User: The target is a universal stress protein from Bacillaceae: MSLKYQNILIGIDGSSEAEWALKKAIDVAKRNDATLVITHVIDTLSFAITETYDTAPALDKAKEYALSLLEKYKVQAKENGLSNVVIEVEYGSPKTFMTKKMISKYEIDLVVCGATGMTALERFMLGSVSSYITRHAPCDVLVVRTPEK

The starting design is a 94-residue minibinder: SEVERMLKKARKVVKLIRRLIRKYRRALKRAKRSKGGNENARRRQIDLLEFLFENLKIYLDDAKDDVEDLEELRRALRRRRGRGGRGGRRRRNN

In silico complex, binder last:
Amino acid sequence: MSLKYQNILIGIDGSSEAEWALKKAIDVAKRNDATLVITHVIDTLSFAITETYDTAPALDKAKEYALSLLEKYKVQAKENGLSNVVIEVEYGSPKTFMTKKMISKYEIDLVVCGATGMTALERFMLGSVSSYITRHAPCDVLVVRTPEK
Amino acid sequence: SEVERMLKKARKVVKLIRRLIRKYRRALKRAKRSKGGNENARRRQIDLLEFLFENLKIYLDDAKDDVEDLEELRRALRRRRGRGGRGGRRRRNN
Repeated sequence: MSLKYQNILIGIDGSSEAEWALKKAIDVAKRNDATLVITHVIDTLSFAITETYDTAPALDKAKEYALSLLEKYKVQAKENGLSNVVIEVEYGSPKTFMTKKMISKYEIDLVVCGATGMTALERFMLGSVSSYITRHAPCDVLVVRTPEK
Repeated sequence: SEVERMLKKARKVVKLIRRLIRKYRRALKRAKRSKGGNENARRRQIDLLEFLFENLKIYLDDAKDDVEDLEELRRALRRRRGRGGRGGRRRRNN
């Protein structure tokens, strides 16, 4: 049985931690000759909380921006020698998409995510997508720590 | 305790999402009963409300998972403290 990863998922939220994790994900994908799926999940809860008068146009603009951002990362990955790169923008819950929907759609066998500094209690903190992925993903998870200066 | 504070916060998030679900369920019912006006605009409004309503249900499940994880942690911490009985230990009597 091969231990090589075939389909690797990373979620990008625009943070420096996610961008650093992307560099690692590209390197791991190259070493494994894997497909890298770069995704951004537009968090619909924030749109549901605010009044919806302009919600549809705002969702469209968020998608346009996200696609522009992910195209930049796709180019970056290809310039670093990775040939199989897919970008995906979705609306919904980042937690569900990263642990269920994207994994099923692309047969993901590794999720790469960034980290924040952690005691054991902090891995149960609310709101952290990375903490949720670590607890609930049905496949291997690589937690990437941003280097200290 | 720190676990109890985190549980209170997690349960508040569940309550918030439940409130939003009720709000959107009512808005969706009103939109479906409404007649007149631009039917295409009404259809788009219904589609948007259904989309947000379905996403809120997914968020509710995520929030419930967080509560369940914290409850399990609390149970594990309570088992570590031990539960020595004093005198009246009757756990095996049926």

How does it sit?

Model: Mostly on its second helix. Binder F51, N55 and Y59 cover the target's D43–L45 and Y91–S93 stretches, while binder D62, D65, D66 and D69 face target K95, T96, Y132, R135 and H136. From the first helix, Y24 reaches target A48. Every structure and outcome here is a computed prediction, not a laboratory measurement.

User: The opening round is E2A+L48V+D66E. Binder E2 has no steady contact, L48 touches target T55, and D66 pairs with target K95 and R135 and touches L126. True or false: this variant binds less tightly than the start.

Model: False; predicted binding is roughly equal, so the start remains the incumbent, our best design so far. V48 meets target A56, and E66 keeps only the R135 salt bridge. New contacts elsewhere, with target Y53 and D60, may offset the losses.

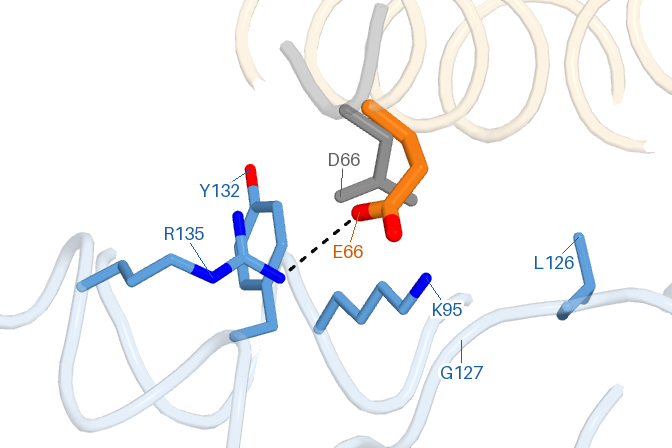
D66E near target K95, L126 and R135, with the old side chain gray, the new one orange and target residues blue. Dashes in these pictures mark polar contacts in a single prediction; the text counts only contacts that most of the models share.

User: Binder V3 has no steady contact, and N55 hydrogen-bonds to target T44. How does V3W+N55H look for binding?

Model: Unremarkable, with predicted binding about unchanged, so neither replacement is kept. W3 finds no partner. H55 rests against target T44 and G92 and bonds to the Y91 backbone, apparently trading one hydrogen bond for another.

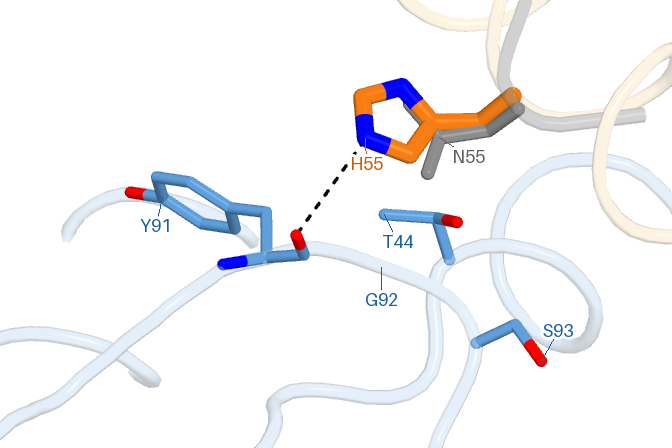
N55H beside target T44, Y91 and G92.

User: Neither binder L28, in the first helix, nor Q45, in the second, steadily touches the target. Explain what L28I+Q45R does.

Model: It enhances predicted binding and becomes the incumbent. I28 makes no target contact, but R45 takes over binder K23's salt bridge to target E51. Arginine's long, positive side chain plausibly suits that acid, though neither replacement is tried alone.

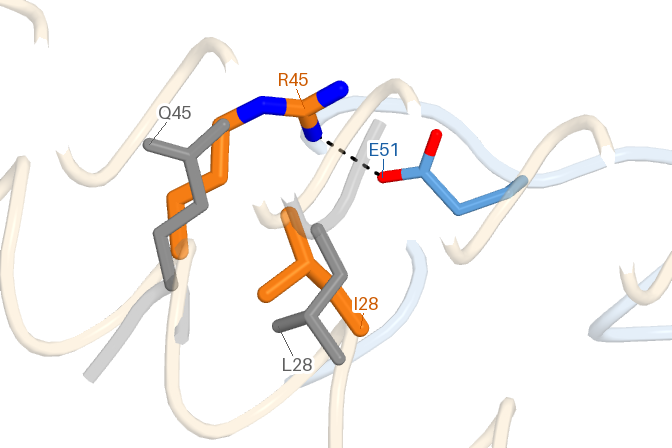
Q45R and L28I, with target E51.

User: Binder D69 forms a salt bridge with target R135 and a hydrogen bond with H136. Is D69L a weaker or stronger partner?

Model: Weaker, the prediction suggests, so D69 stays. Leucine lies against target F124 and R135 but can make neither polar bond. The greasy contact seems a poor exchange for a complementary charge.

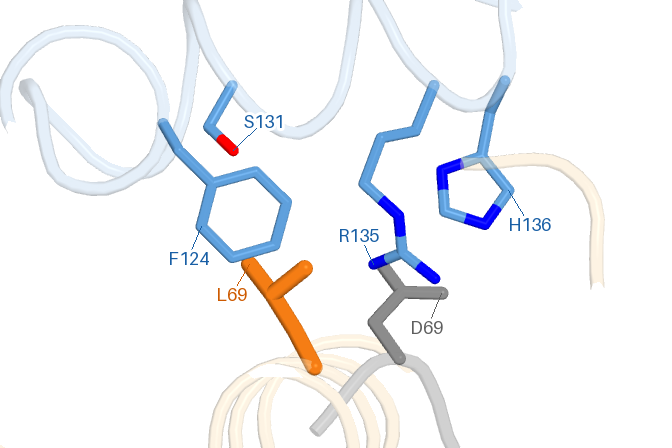
D69L among target F124, R135 and H136.

User: Binder Y24 hydrogen-bonds to the target's A48 backbone, and both it and L52 touch A48 and E51. How does Y24Q+L52M compare with the incumbent in affinity?

Model: It falls short in the prediction and is dropped. Q24 has no steady contact, M52 lies against target T44 and A48, and the R45 salt bridge and N55's bond to T44 disappear. Losing the tyrosine's reach is a likely cause, though M52 could contribute.

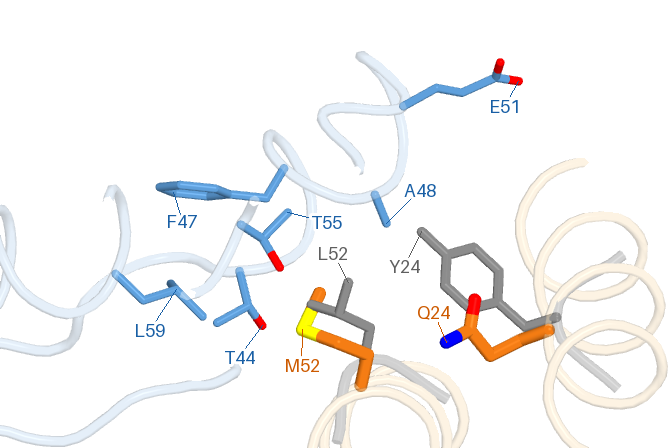
L52M and Y24Q near target T44, A48 and E51.

User: In the incumbent, binder M6 leans on target L121. True or false: M6L binds less tightly.

Model: False; computed binding is about the same, and M6 stays. The shorter leucine loses steady contact, suggesting that this touch adds little.

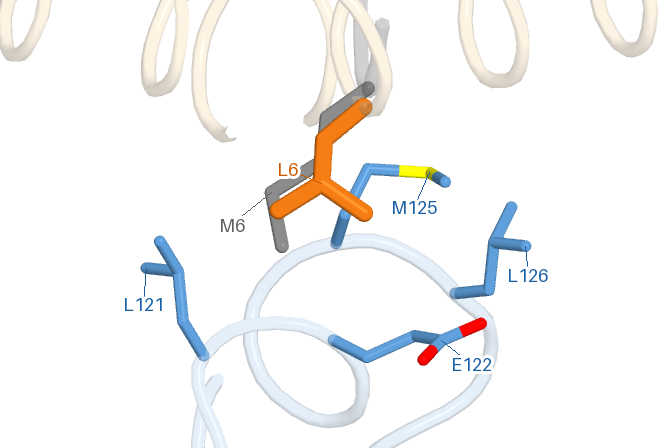
M6L near target L121 and M125.

User: Binder Y59 hydrogen-bonds to target D43 and the T44 and G92 backbones, and presses against L45, G92 and S93. How does Y59F look?

Model: Very promising: predicted binding improves greatly, making this the incumbent. Phenylalanine gives up those hydrogen bonds but nestles against target D43, T44, L45, G92, S93 and P94. Only a hydroxyl is removed, so perhaps it crowded the site, or its bonds did not repay the cost of burying it.

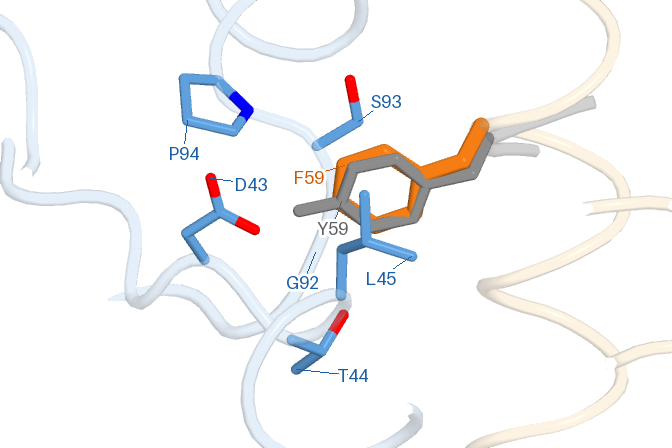
Y59F amid target D43–L45 and G92–P94.

User: Binder Y24 still bonds to target A48, F51 touches T44 and Y91, and L52 touches A48. Explain what Y24F+F51Y+L52I does.

Model: It severely impairs predicted binding and is discarded. No reliable bound arrangement emerges, so there are no new contacts to read. F24 lacks the hydroxyl for the A48 bond, but any of these replacements could be responsible.

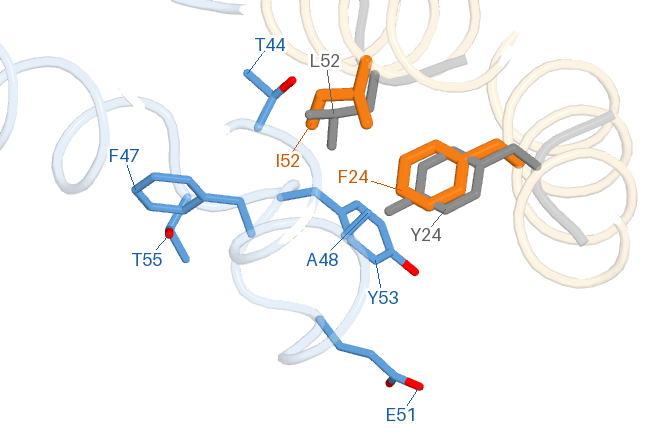
Y24F and L52I near target T44, A48 and E51.

User: Binder R89, in the tail loop, has no steady contact. Is R89Y a weaker or stronger partner?

Model: Apparently neither, as modelled, so R89 stays. Tyrosine also makes no lasting contact, as fits a position away from the interface.

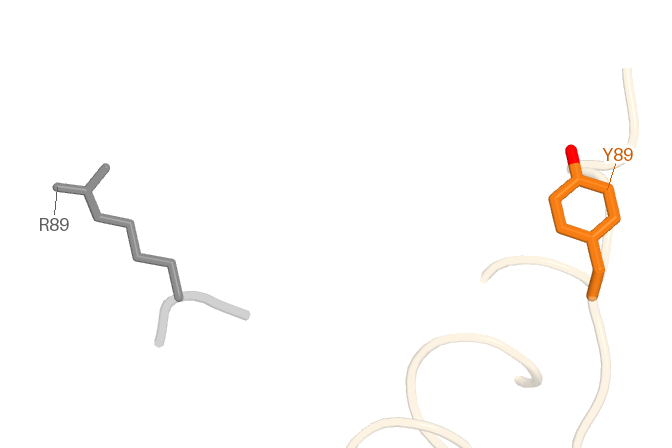
R89Y, with the old binder laid onto the new pose and no target residue close enough to draw.

User: Binder I58 touches target T96, F59 sits between the D43 and G92 stretches, and D62 hydrogen-bonds to S93 and T96 and touches K95. How does I58G+F59H+D62A compare with the incumbent?

Model: It outperforms the incumbent in predicted affinity and takes its place. The G58 backbone bonds to target T96, and A62 fits against K95 and Y132. H59 keeps most of the ring's packing and hydrogen-bonds to D43 and the L45 and G92 backbones. Smaller neighbors may let this compact polar ring settle in, but the credit belongs to the set.

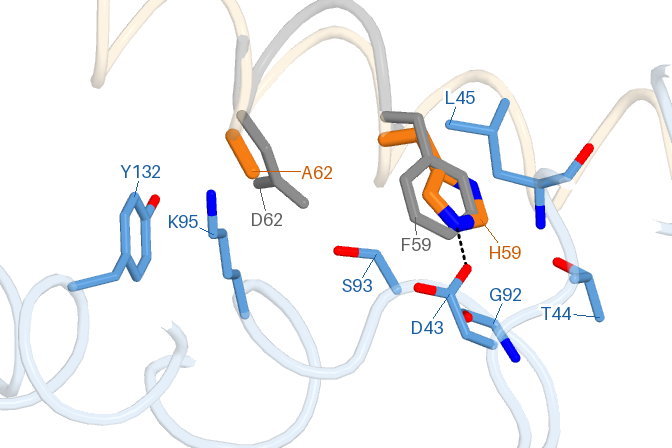
F59H and D62A with target D43, L45, G92, K95 and Y132.

User: Binder F51 now rests on target Y91, and A62 on K95 and Y132. True or false: F51Y+A62F binds less tightly.

Model: True, far less tightly by prediction, and it is rejected. The model finds no convincing placement. A phenyl ring may not fit where alanine sat, although F51Y could share the blame.

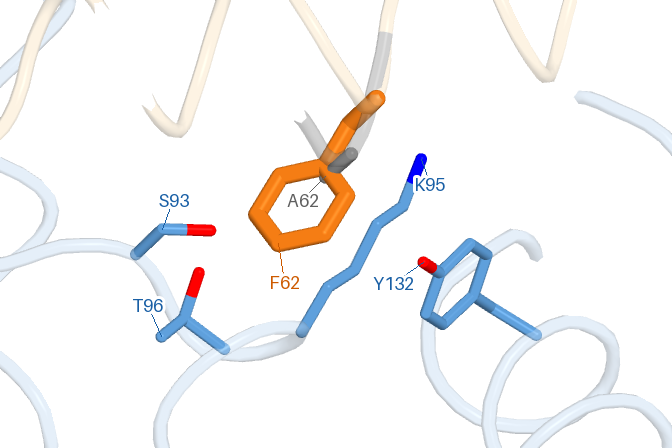
A62F near target K95, T96 and Y132.

User: Binder loop residues N38 and R90 have no steady contacts, while H59 bonds to target D43, L45 and G92. How does N38S+H59Y+R90I look?

Model: Poor; predicted binding deteriorates, and the incumbent stands. S38 and I90 find no partners. Y59 keeps those hydrogen bonds and adds one to the target's T44 backbone, so lost bonds are not the explanation. Tyrosine may simply be too long here, consistent with Y59F.

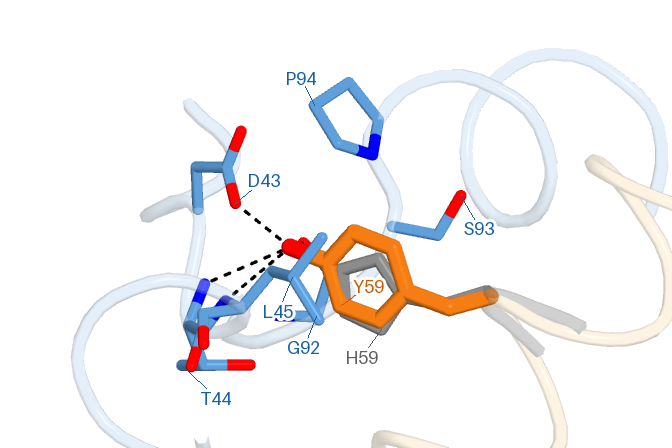
H59Y beside target D43, T44, L45 and G92.

User: Binder V13, in the first helix, grazes target L126, and F51 touches Y91. Explain what V13I+F51Y does.

Model: It impairs computed binding and is set aside. Both new residues keep the old contacts. Elsewhere, binder L48 leaves target T55, while the first helix gains contacts with L45, I49 and E51. These shifts don't explain the loss. F51Y recurs in losing variants, making it suspect, but never appears alone.

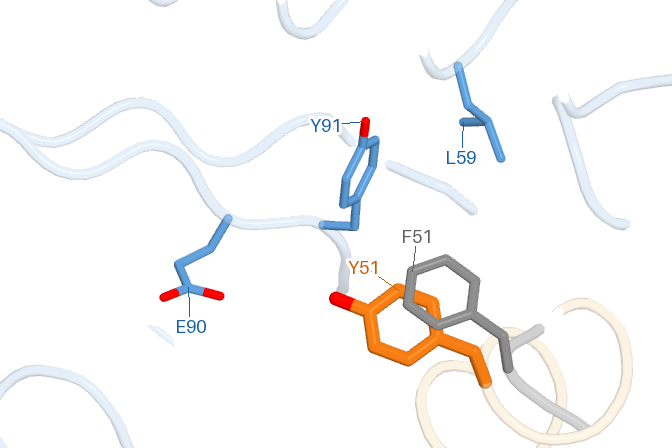
F51Y near target L59, E90 and Y91.

User: Binder E2 just brushes target L121. Is E2K a weaker or stronger partner?

Model: Neither, judging by the prediction, so E2 stays. Lysine lies against L121, but reversing the charge seems to matter little beside this nonpolar residue.

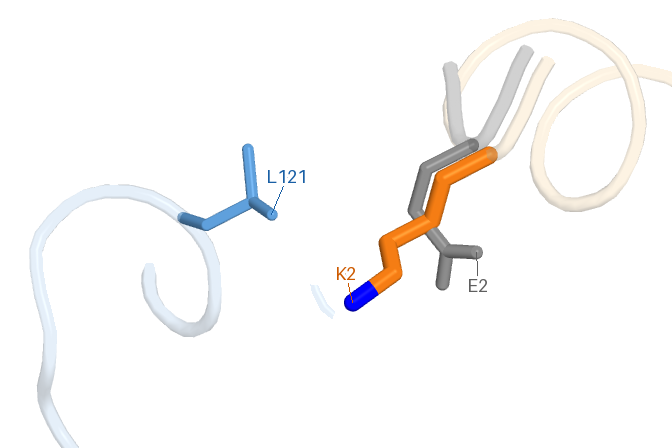
E2K beside target L121.

User: With E2 brushing target L121 and binder M6 touching L121 and F124, how does E2I+M6F compare with the incumbent?

Model: It matches closely in predicted affinity and is not adopted. Both new side chains contact target L121, and F6 exchanges F124 for M125. Extra hydrophobic bulk at this edge apparently buys little.

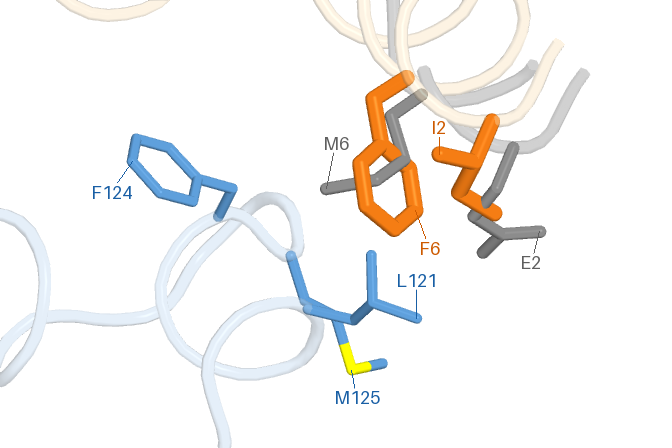
M6F and E2I with target L121, F124 and M125.

User: Binder L52 only skims target T44, F47, A48, E51 and T55, while H59 bonds to D43, L45 and G92. True or false: L52F+H59Y binds less tightly.

Model: True, it is predicted to bind less tightly, so the incumbent holds. F52 makes fuller contact with target T44, F47 and A48, and Y59 again hydrogen-bonds, while binder L48 loses T55. Tyrosine at 59 is again a plausible culprit, though F52's effect cannot be separated.

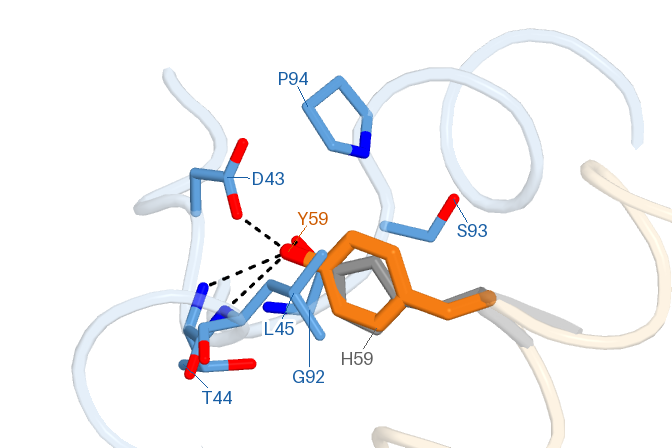
H59Y with target D43–L45 and G92–P94.

User: Binder Y24 lies against target A48 and bonds to its backbone. How does Y24V look?

Model: Very poor; predicted binding deteriorates sharply, so Y24 stays. Valine makes no steady contact, and a regained salt bridge from binder K23 to target E51 does not compensate. This lone replacement suggests that tyrosine's reach and hydrogen bond matter, in line with the variants carrying Q24 and F24.

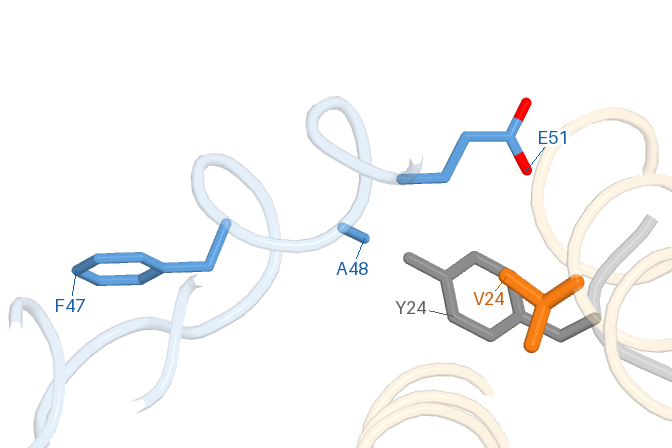
Y24V near target F47, A48 and E51.

User: Which design comes out best?

Model: The one carrying L28I+Q45R+I58G+Y59H+D62A, predicted to bind far better than the start, with a confidently modelled interface: SEVERMLKKARKVVKLIRRLIRKYRRAIKRAKRSKGGNENARRRRIDLLEFLFENLKGHLDAAKDDVEDLEELRRALRRRRGRGGRGGRRRRNN

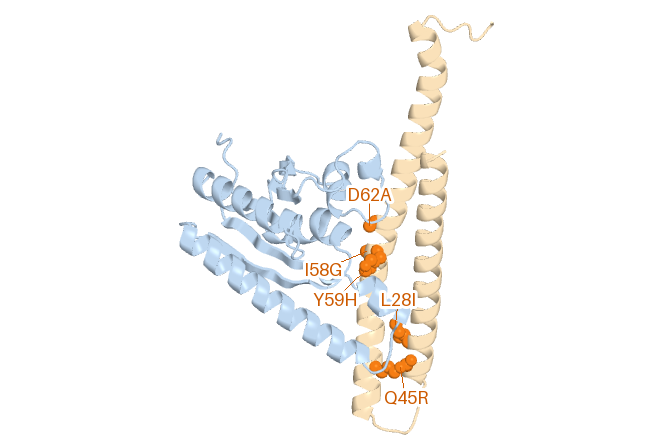
The final complex, with the target pale blue, the binder pale orange and side chains differing from the start as orange spheres.

User: What does this target want from a binder?

Model: The predictions favor tyrosine at binder position 24, reaching the target's A48 backbone, and a ring without a hydroxyl at 59, between target D43–L45 and G92–S93. Phenylalanine does well there, and histidine with small G58 and A62 does better still.

They also favor an acid at 69 for target R135 and H136. Nearby, binder D65 bonds to target Y132 and D66 pairs with K95 and R135, while L70 and L73 cover F124. Phenylalanine at 51, against target Y91, is the safer choice. R45 arrives in an improved variant, though its salt bridge is not a steady feature of the final interface.

The predictions argue against replacing Y24, making 69 hydrophobic or returning tyrosine to 59 and, less certainly, against tyrosine at 51 or bulk at 62. Replacements tried near the binder's ends make little difference. Above all, fit appears to matter more than the number of hydrogen bonds.